Q: The target is an SDR family oxidoreductase from Paenibacillus polymyxa: MSWAFKSRFIFTCKKLSHILCEEGRIINISSVAALTGGSFGPHYGASKAGLIGLTKSSARELAKYNISVNVIAPGPIASEMTDSLNDAVMKGIIGNTPLGRLGKKSEVGELVLQLANPKIGYLTGQTIVMDGDAICNNHIRFLLYTTSFYM

The starting design is a 76-residue minibinder: PNFSVAPEMNLETFEDAERMKERLREALKEQLDEIEEEAKKESEEEAAALRLQGKMLKLDVEIMLEVVDIWMEKNQ

This is the structural model for those sequences.
């Protein structure tokens, strides 16, 4: 039930200095399923949405300690699960992703470390969607195709 | 207040990073074993749903392992 809450990183300000301080970072890993409902069942969607709520509440409570709290909501990421999808499903996922590819695990990992940077502490309480623009509103897509010809 | 539902990633040395990767792999194995035990007790549809959730958990842990690897690379 709460296994999705195991998808979080906690960086403290003393990680490299051996000095106790009040600064830190919490980065939770959610999913676009938290925003759209997804296709992995209500437990998964609810657990990942819980991380968004936790992020917002934690950011407010921990601001006095100079701790920033954010959540990444990845879209489709290349994995053993996506490798097992049939061609039609995969073509649908890629076709609905304007970047035309799956994300990489390393791209999410890199963002986690960028968010851990003590120099950007003003970024807090945020849900950061990283999905190659996949969850963009589909009824606007035909307008984008007609105008992107001039881009 | 510091709180965590899962292992806190407090990386100070390469030894801490290697130990964290080992702990993540062990935790994943324990969770996947637990999911499989539960799946064996269920209908085909519920078992398939549990196994899918196991694959998504595996992805989450693999992302955590990537973070540690990138951190080690940047801090050598």
């Amino acid at each position: 039930m709460s296994w999705a809450f195991k998808s979080r990183f906690i960086f403290t300000c003393k990680k490299l200095s051996h000095i106790l301080c009040e600064e830190g970072r919490i980065i939770n890993i959610s999913s676009v399923a938290a925003l759209t409902g997804g296709s992995f069942g209500p437990h998964y969607g609810a657990s990942k949405a819980g991380l968004i709520g936790l992020t917002k509440s934690s950011a407010r409570e921990l601001a006095k300690y100079n701790i920033s709290v954010n959540v990444i909501a990845p879209g489709p990421i290349a994995s053993e699960m996506t490798d097992s999808l049939n061609d039609a499903v995969m073509k649908g996922i890629i076709g609905n992703t304007p970047l035309g590819r799956l994300g990489k695990k390393s791209e999410v990992g890199e963002l986690v470390l960028q968010l851990a940077n003590p120099k950007i502490g003003y970024l807090t309480g945020q849900t950061i969607v990283m999905d190659g623009d996949a969850i963009c509103n589909n009824h606007i897509r035909f307008l984008l195709y007609t105008t992107s010809f001039y881009m | 207040p510091n709180f965590s539902v899962a292992p806190e990633m407090n990386l100070e040395t390469f030894e801490d990073a290697e130990r964290m990767k080992e702990r993540l792999r062990e935790a994943l194995k324990e969770q996947l074993d637990e999911i499989e035990e539960e799946a064996k007790k269920e209908s085909e549809e519920e078992a398939a749903a549990l196994r899918l959730q196991g694959k998504m958990l595996k992805l989450d842990v693999e992302i955590m392992l990537e973070v540690v690897d990138i951190w080690m690379e940047k801090n050598q």

Where do they meet?

A: The binder's strand lies beside the target strand spanning K6 to I10. Its second helix crosses hydrophobic target residues, including F9, F40, M81 and L113, and forms salt bridges with target K48, E80, K105 and E110. All structures and binding effects here come from computation, not measurement.

Q: With the starting design as the template, what do the binder mutations P1V and W71I do?

A: P1 has no steady contact, while W71 rests on target L113. The design ranks far worse. The pose shifts, I71 only grazes the target, and binder V67 and I70 lose target L113 too. The large ring may help seat this end of the helix.

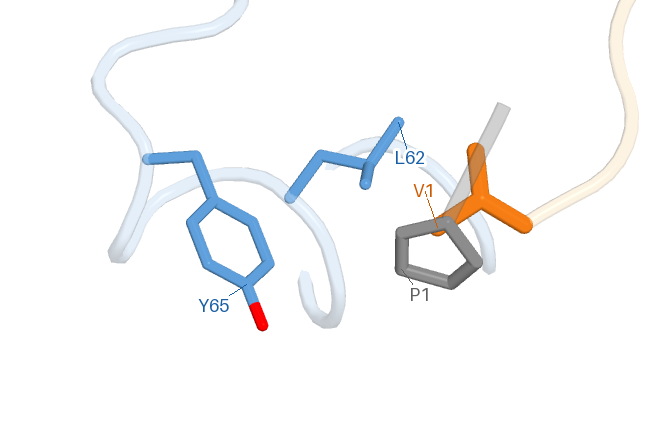
P1V near target L62 and Y65, with the old side chain gray, the new one orange and target residues blue. Throughout, dashed lines are the polar contacts of just the one model drawn; some don't hold up in repeat predictions, and the text doesn't count them.

Q: What about S4G, A6E, P7A and K55L?

A: S4 has no steady partner, A6 touches target K6, P7 brushes R8, and K55 meets M81. Together the mutations are predicted to strengthen binding, and this becomes the template. In a shifted pose, L55 covers target E80 and M81, while the other three lack steady contacts. Leucine may suit the nonpolar methionine, and removing proline frees a backbone NH for strand pairing, but neither effect is isolated.

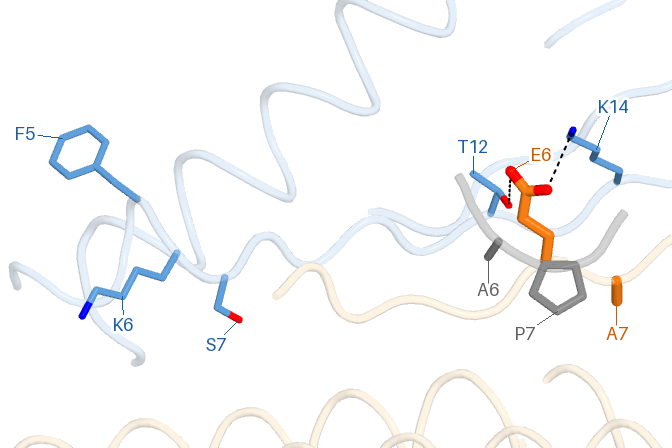
A6E and P7A with target F5, K6, S7, T12 and K14.

Q: How do F3Y and D60W fare?

A: In this template F3 lacks a steady contact, and D60 forms a salt bridge with target K48. A weaker binder is expected. Y3 skims target A4, and W60 lies against I29 and K48, probably a poor exchange for the charge pair.

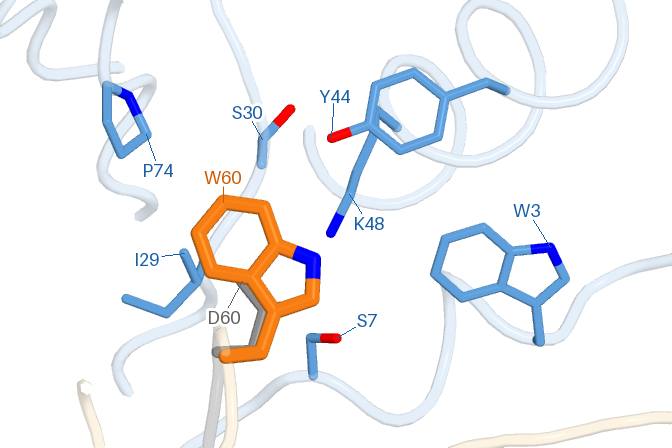
D60W among target S7, I29, Y44 and K48.

Q: And F3Y with K74R?

A: F3 is unengaged, and K74 pairs with target E110. The ranking is essentially unchanged. Y3 finds no partner, and R74 keeps the salt bridge, as its positive charge would suggest. The template stays.

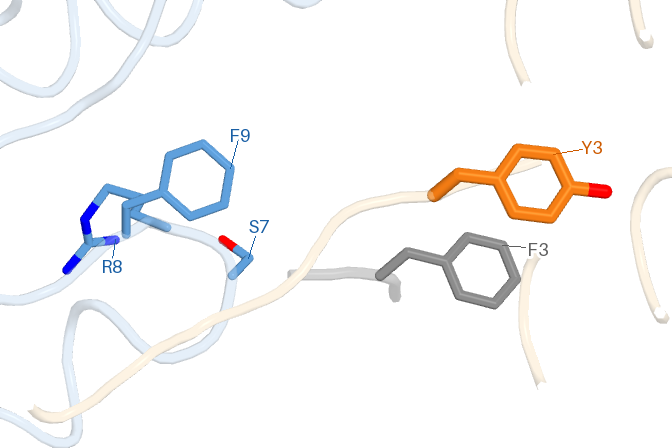
F3Y beside target S7, R8 and F9.

Q: What happens with A49G and Q53I?

A: A49 has no lasting contact, and Q53 touches target W3. Predicted binding stays about level, so neither is kept. I53 adds target F5 and Y44, but that extra hydrophobic contact brings no net gain, perhaps because glycine destabilizes the helix.

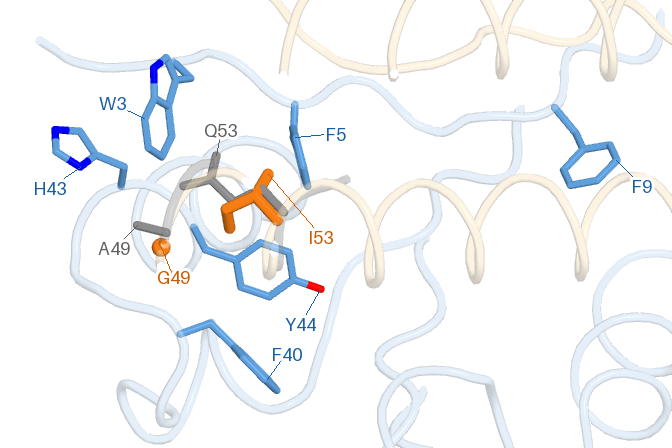
Q53I and A49G near target W3, F5, F40 and Y44.

Q: What about L55V and E62V?

A: L55 lies against target E80 and M81, and E62 forms a salt bridge with K105. This pair is predicted to weaken binding greatly. V55 reaches only target M81, and V62 touches K105 without balancing its charge. Binder L59 also loses target I77, S79 and K105, suggesting that the short, branched valines loosen this whole stretch.

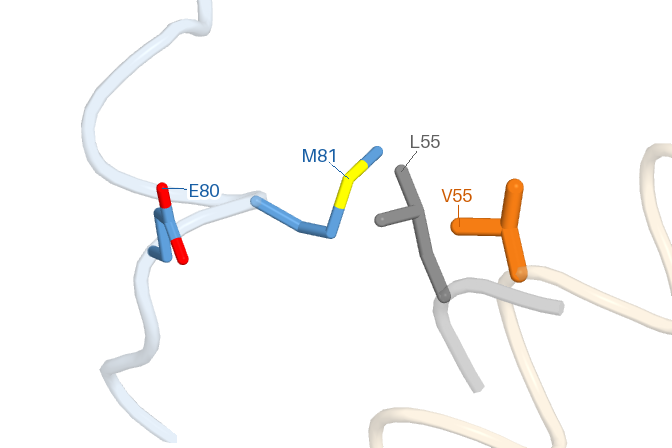
L55V beside target E80 and M81.

Q: Suppose F3Y, M9L, V67A and K74R come together?

A: F3 and M9 lack steady contacts, V67 sits against target G109, V112 and L113, and K74 pairs with E110. The design ranks about the same and is not adopted. A67 and R74 keep those partners. Y3 reaches target W3, while L9 meets F9 and F11 and hydrogen-bonds to the I10 backbone. The added contacts leave the tie unexplained.

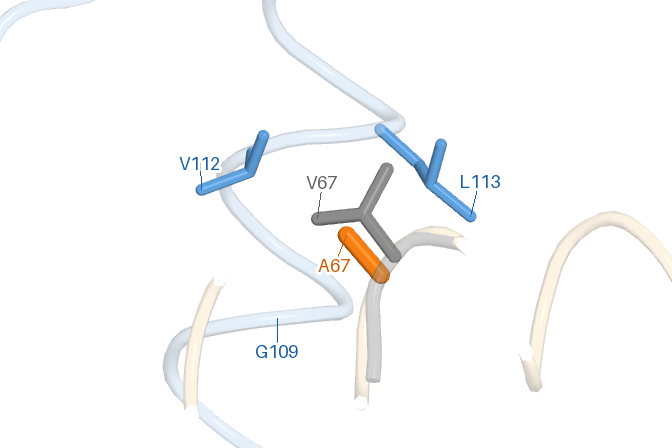
V67A against target G109, V112 and L113.

Q: How about M9D with Q53I?

A: M9 is unengaged, and Q53 contacts target W3. Little change in binding is predicted, and the template stands. D9 grazes target I10 and F11, while I53 again adds F5 and Y44. Isoleucine seems tolerated here, with no evident advantage.

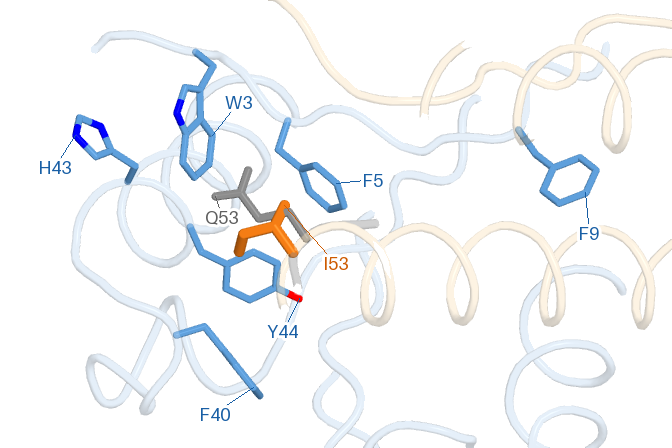
Q53I with target W3, F5, H43 and Y44.

Q: What do N2Q, E8G, M9Y and K74N do?

A: Of these, only K74 has a steady partner, target E110. The design ranks level with the template, which stays. Q2 meets target A4, G8 brushes I10, and Y9 lies on F9 and F11, with backbone hydrogen bonds to I10 and T12. N74 loses the salt bridge, which may be dispensable or offset by the strand's gains.

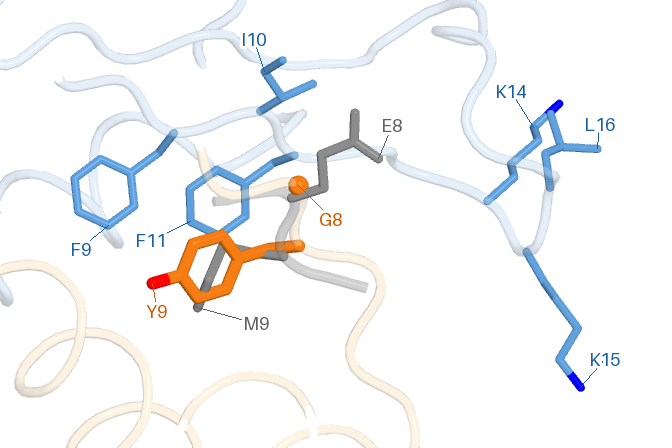
M9Y and E8G along target F9, I10 and F11.

Q: And N10V with I70R?

A: N10 makes no regular contact, whereas I70 sits among target S106, G109, E110 and L113. This ranks worse. V10 stays unengaged, and R70 forms a salt bridge with target E110 but gives up the other partners. Nonpolar packing probably matters more here than another charge pair.

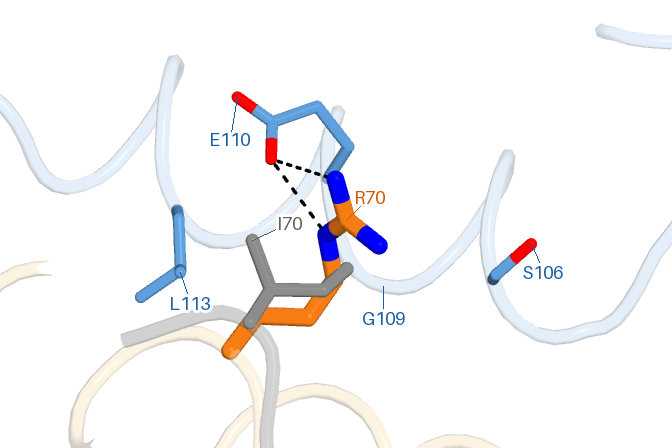
I70R near target S106, G109, E110 and L113.

Q: What follows from F3Q, M9Q, D60Q and E66L?

A: F3 and M9 have no steady partners, D60 pairs with target K48, and E66 lies along K105 and S106. The design is expected to be a much weaker binder. It adopts a different pose, with Q60 hydrogen-bonding to target K48 and the L16 backbone, and L66 keeping only K105. As with D60W, losing the negative charge may hurt, though other mutations accompany both.

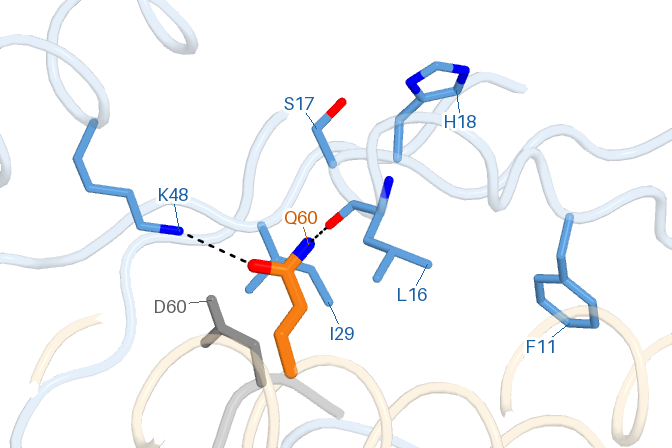
D60Q with target L16, I29 and K48.

Q: What about F14L and V67A?

A: F14, in the binder's first helix, has no steady target contact, and V67 meets target G109, V112 and L113. This design ranks better and becomes the template. A67 keeps the same partners and L14 gains none, yet binder P1 and F3 now form backbone hydrogen bonds with target A4 and K6. The strand may settle better through an indirect adjustment. V67A also appears in an earlier tie, so it cannot take the credit alone.

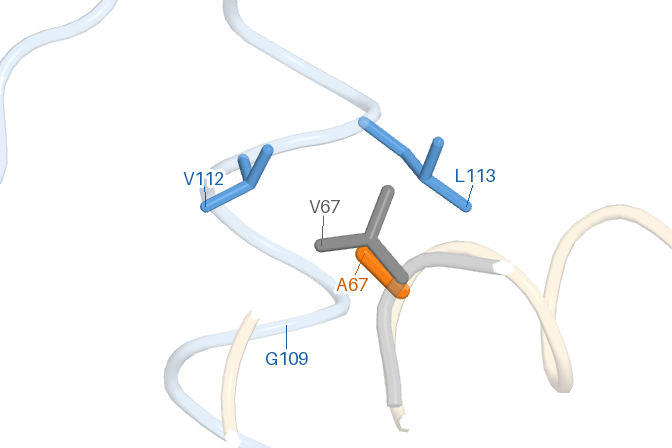
V67A beside target G109, V112 and L113.

Q: How do L52F and M64Q compare with that?

A: L52 touches target F40 and M81, and M64 nestles among F9, F11 and V112. Binding is predicted to weaken sharply. F52 keeps its partners, but Q64 retains only target F9, which binder V5 and L24 both lose. A polar amide probably suits this hydrophobic patch poorly, although the bulkier F52 could contribute.

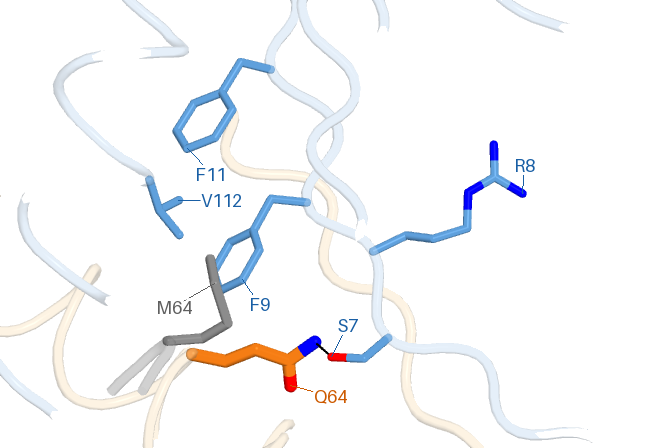
M64Q among target F9, F11 and V112.

Q: What about E6I, M9N, L11Q and Q53R?

A: E6 now forms a salt bridge with target R8, M9 lies along F9 to F11, and L11 brushes F11. Q53 contacts target F5 and Y44 and hydrogen-bonds to H43 and the F40 backbone. The result ranks far worse. In a different pose, the first three positions have almost no contact, and R53 touches only target H43. Disrupting strand and helix contacts together may dislodge the binder.

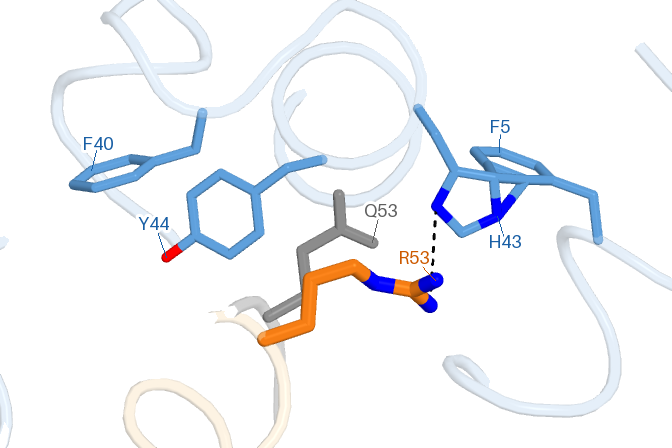
Q53R near target F5, F40, H43 and Y44.

Q: And A7R, Q53N, L57Y and E66L?

A: A7 touches target F9 and pairs with the backbone of R8 and I10. Q53 has the contacts just described, L57 skims target K6 and S7, and E66 meets K105 and S106. A far weaker binder is expected. The pose shifts, R7 loses the strand pairing, N53 and Y57 make only glancing contact, and L66 keeps just target K105. Arginine may crowd the strand, and asparagine may be too short to replace glutamine.

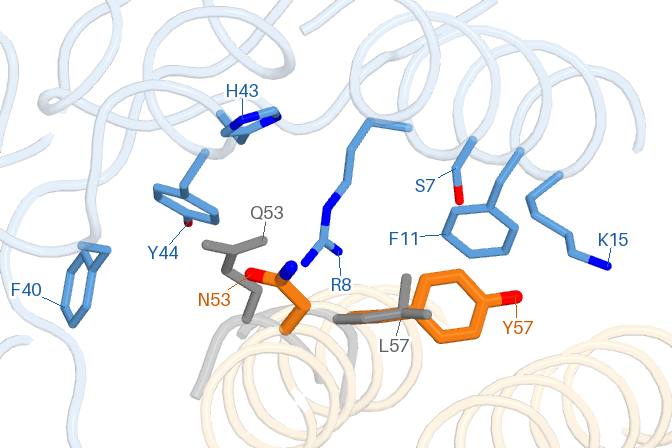
Q53N and L57Y with target S7, R8, F40, H43 and Y44.

Q: What do E6M and L24M do?

A: E6 pairs with target R8, and L24, in the first helix, touches target F9. These mutations are predicted to weaken binding. Both methionines keep those neighbors, but the salt bridge disappears, and binder P1 and F3 lose target W3. New hydrogen bonds from binder M9 to target T12 apparently do not compensate.

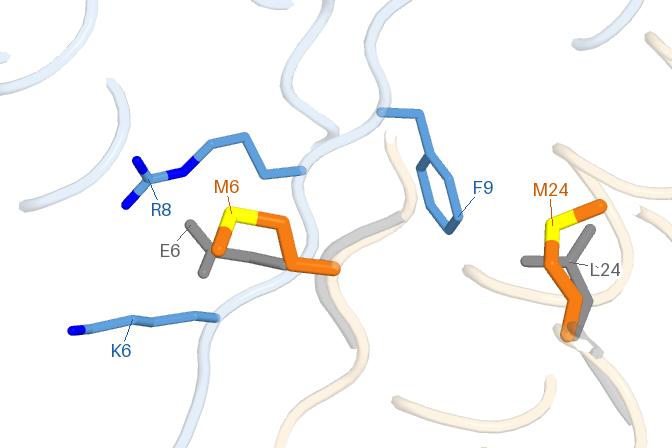
E6M and L24M beside target K6, R8 and F9.

Q: Which design is best overall?

A: The one carrying S4G, A6E, P7A, F14L, K55L and V67A ranks far better than the start and has a confidently predicted interface: PNFGVEAEMNLETLEDAERMKERLREALKEQLDEIEEEAKKESEEEAAALRLQGLMLKLDVEIMLEAVDIWMEKNQ

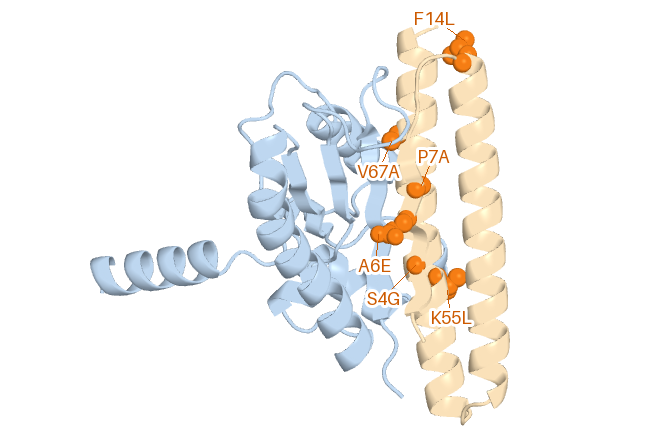
The final complex, with the target pale blue, the binder pale orange and side chains that differ from the start as orange spheres.

Q: What does this target want from a binder?

A: The predictions favor a strand whose backbone pairs with target A4 to I10, with a small residue at binder position 7 and an acid at 6 facing target R8. Along the helix they favor nonpolar side chains: L55 on target M81, L59 by I77, M64 among F9, F11 and V112, and a small A67 with larger I70 and W71 around L113. Acidic D60 and E62 complement target K48 and K105, while binder positions 3, 9 and 74 appear more tolerant, and 53 accepts glutamine or isoleucine.

Because the mutations come in groups, each preference is an inference. The patterns to avoid appear to be removing those acids, putting polar residues at binder positions 64 or 70, and shrinking the side chains at 55 or 71.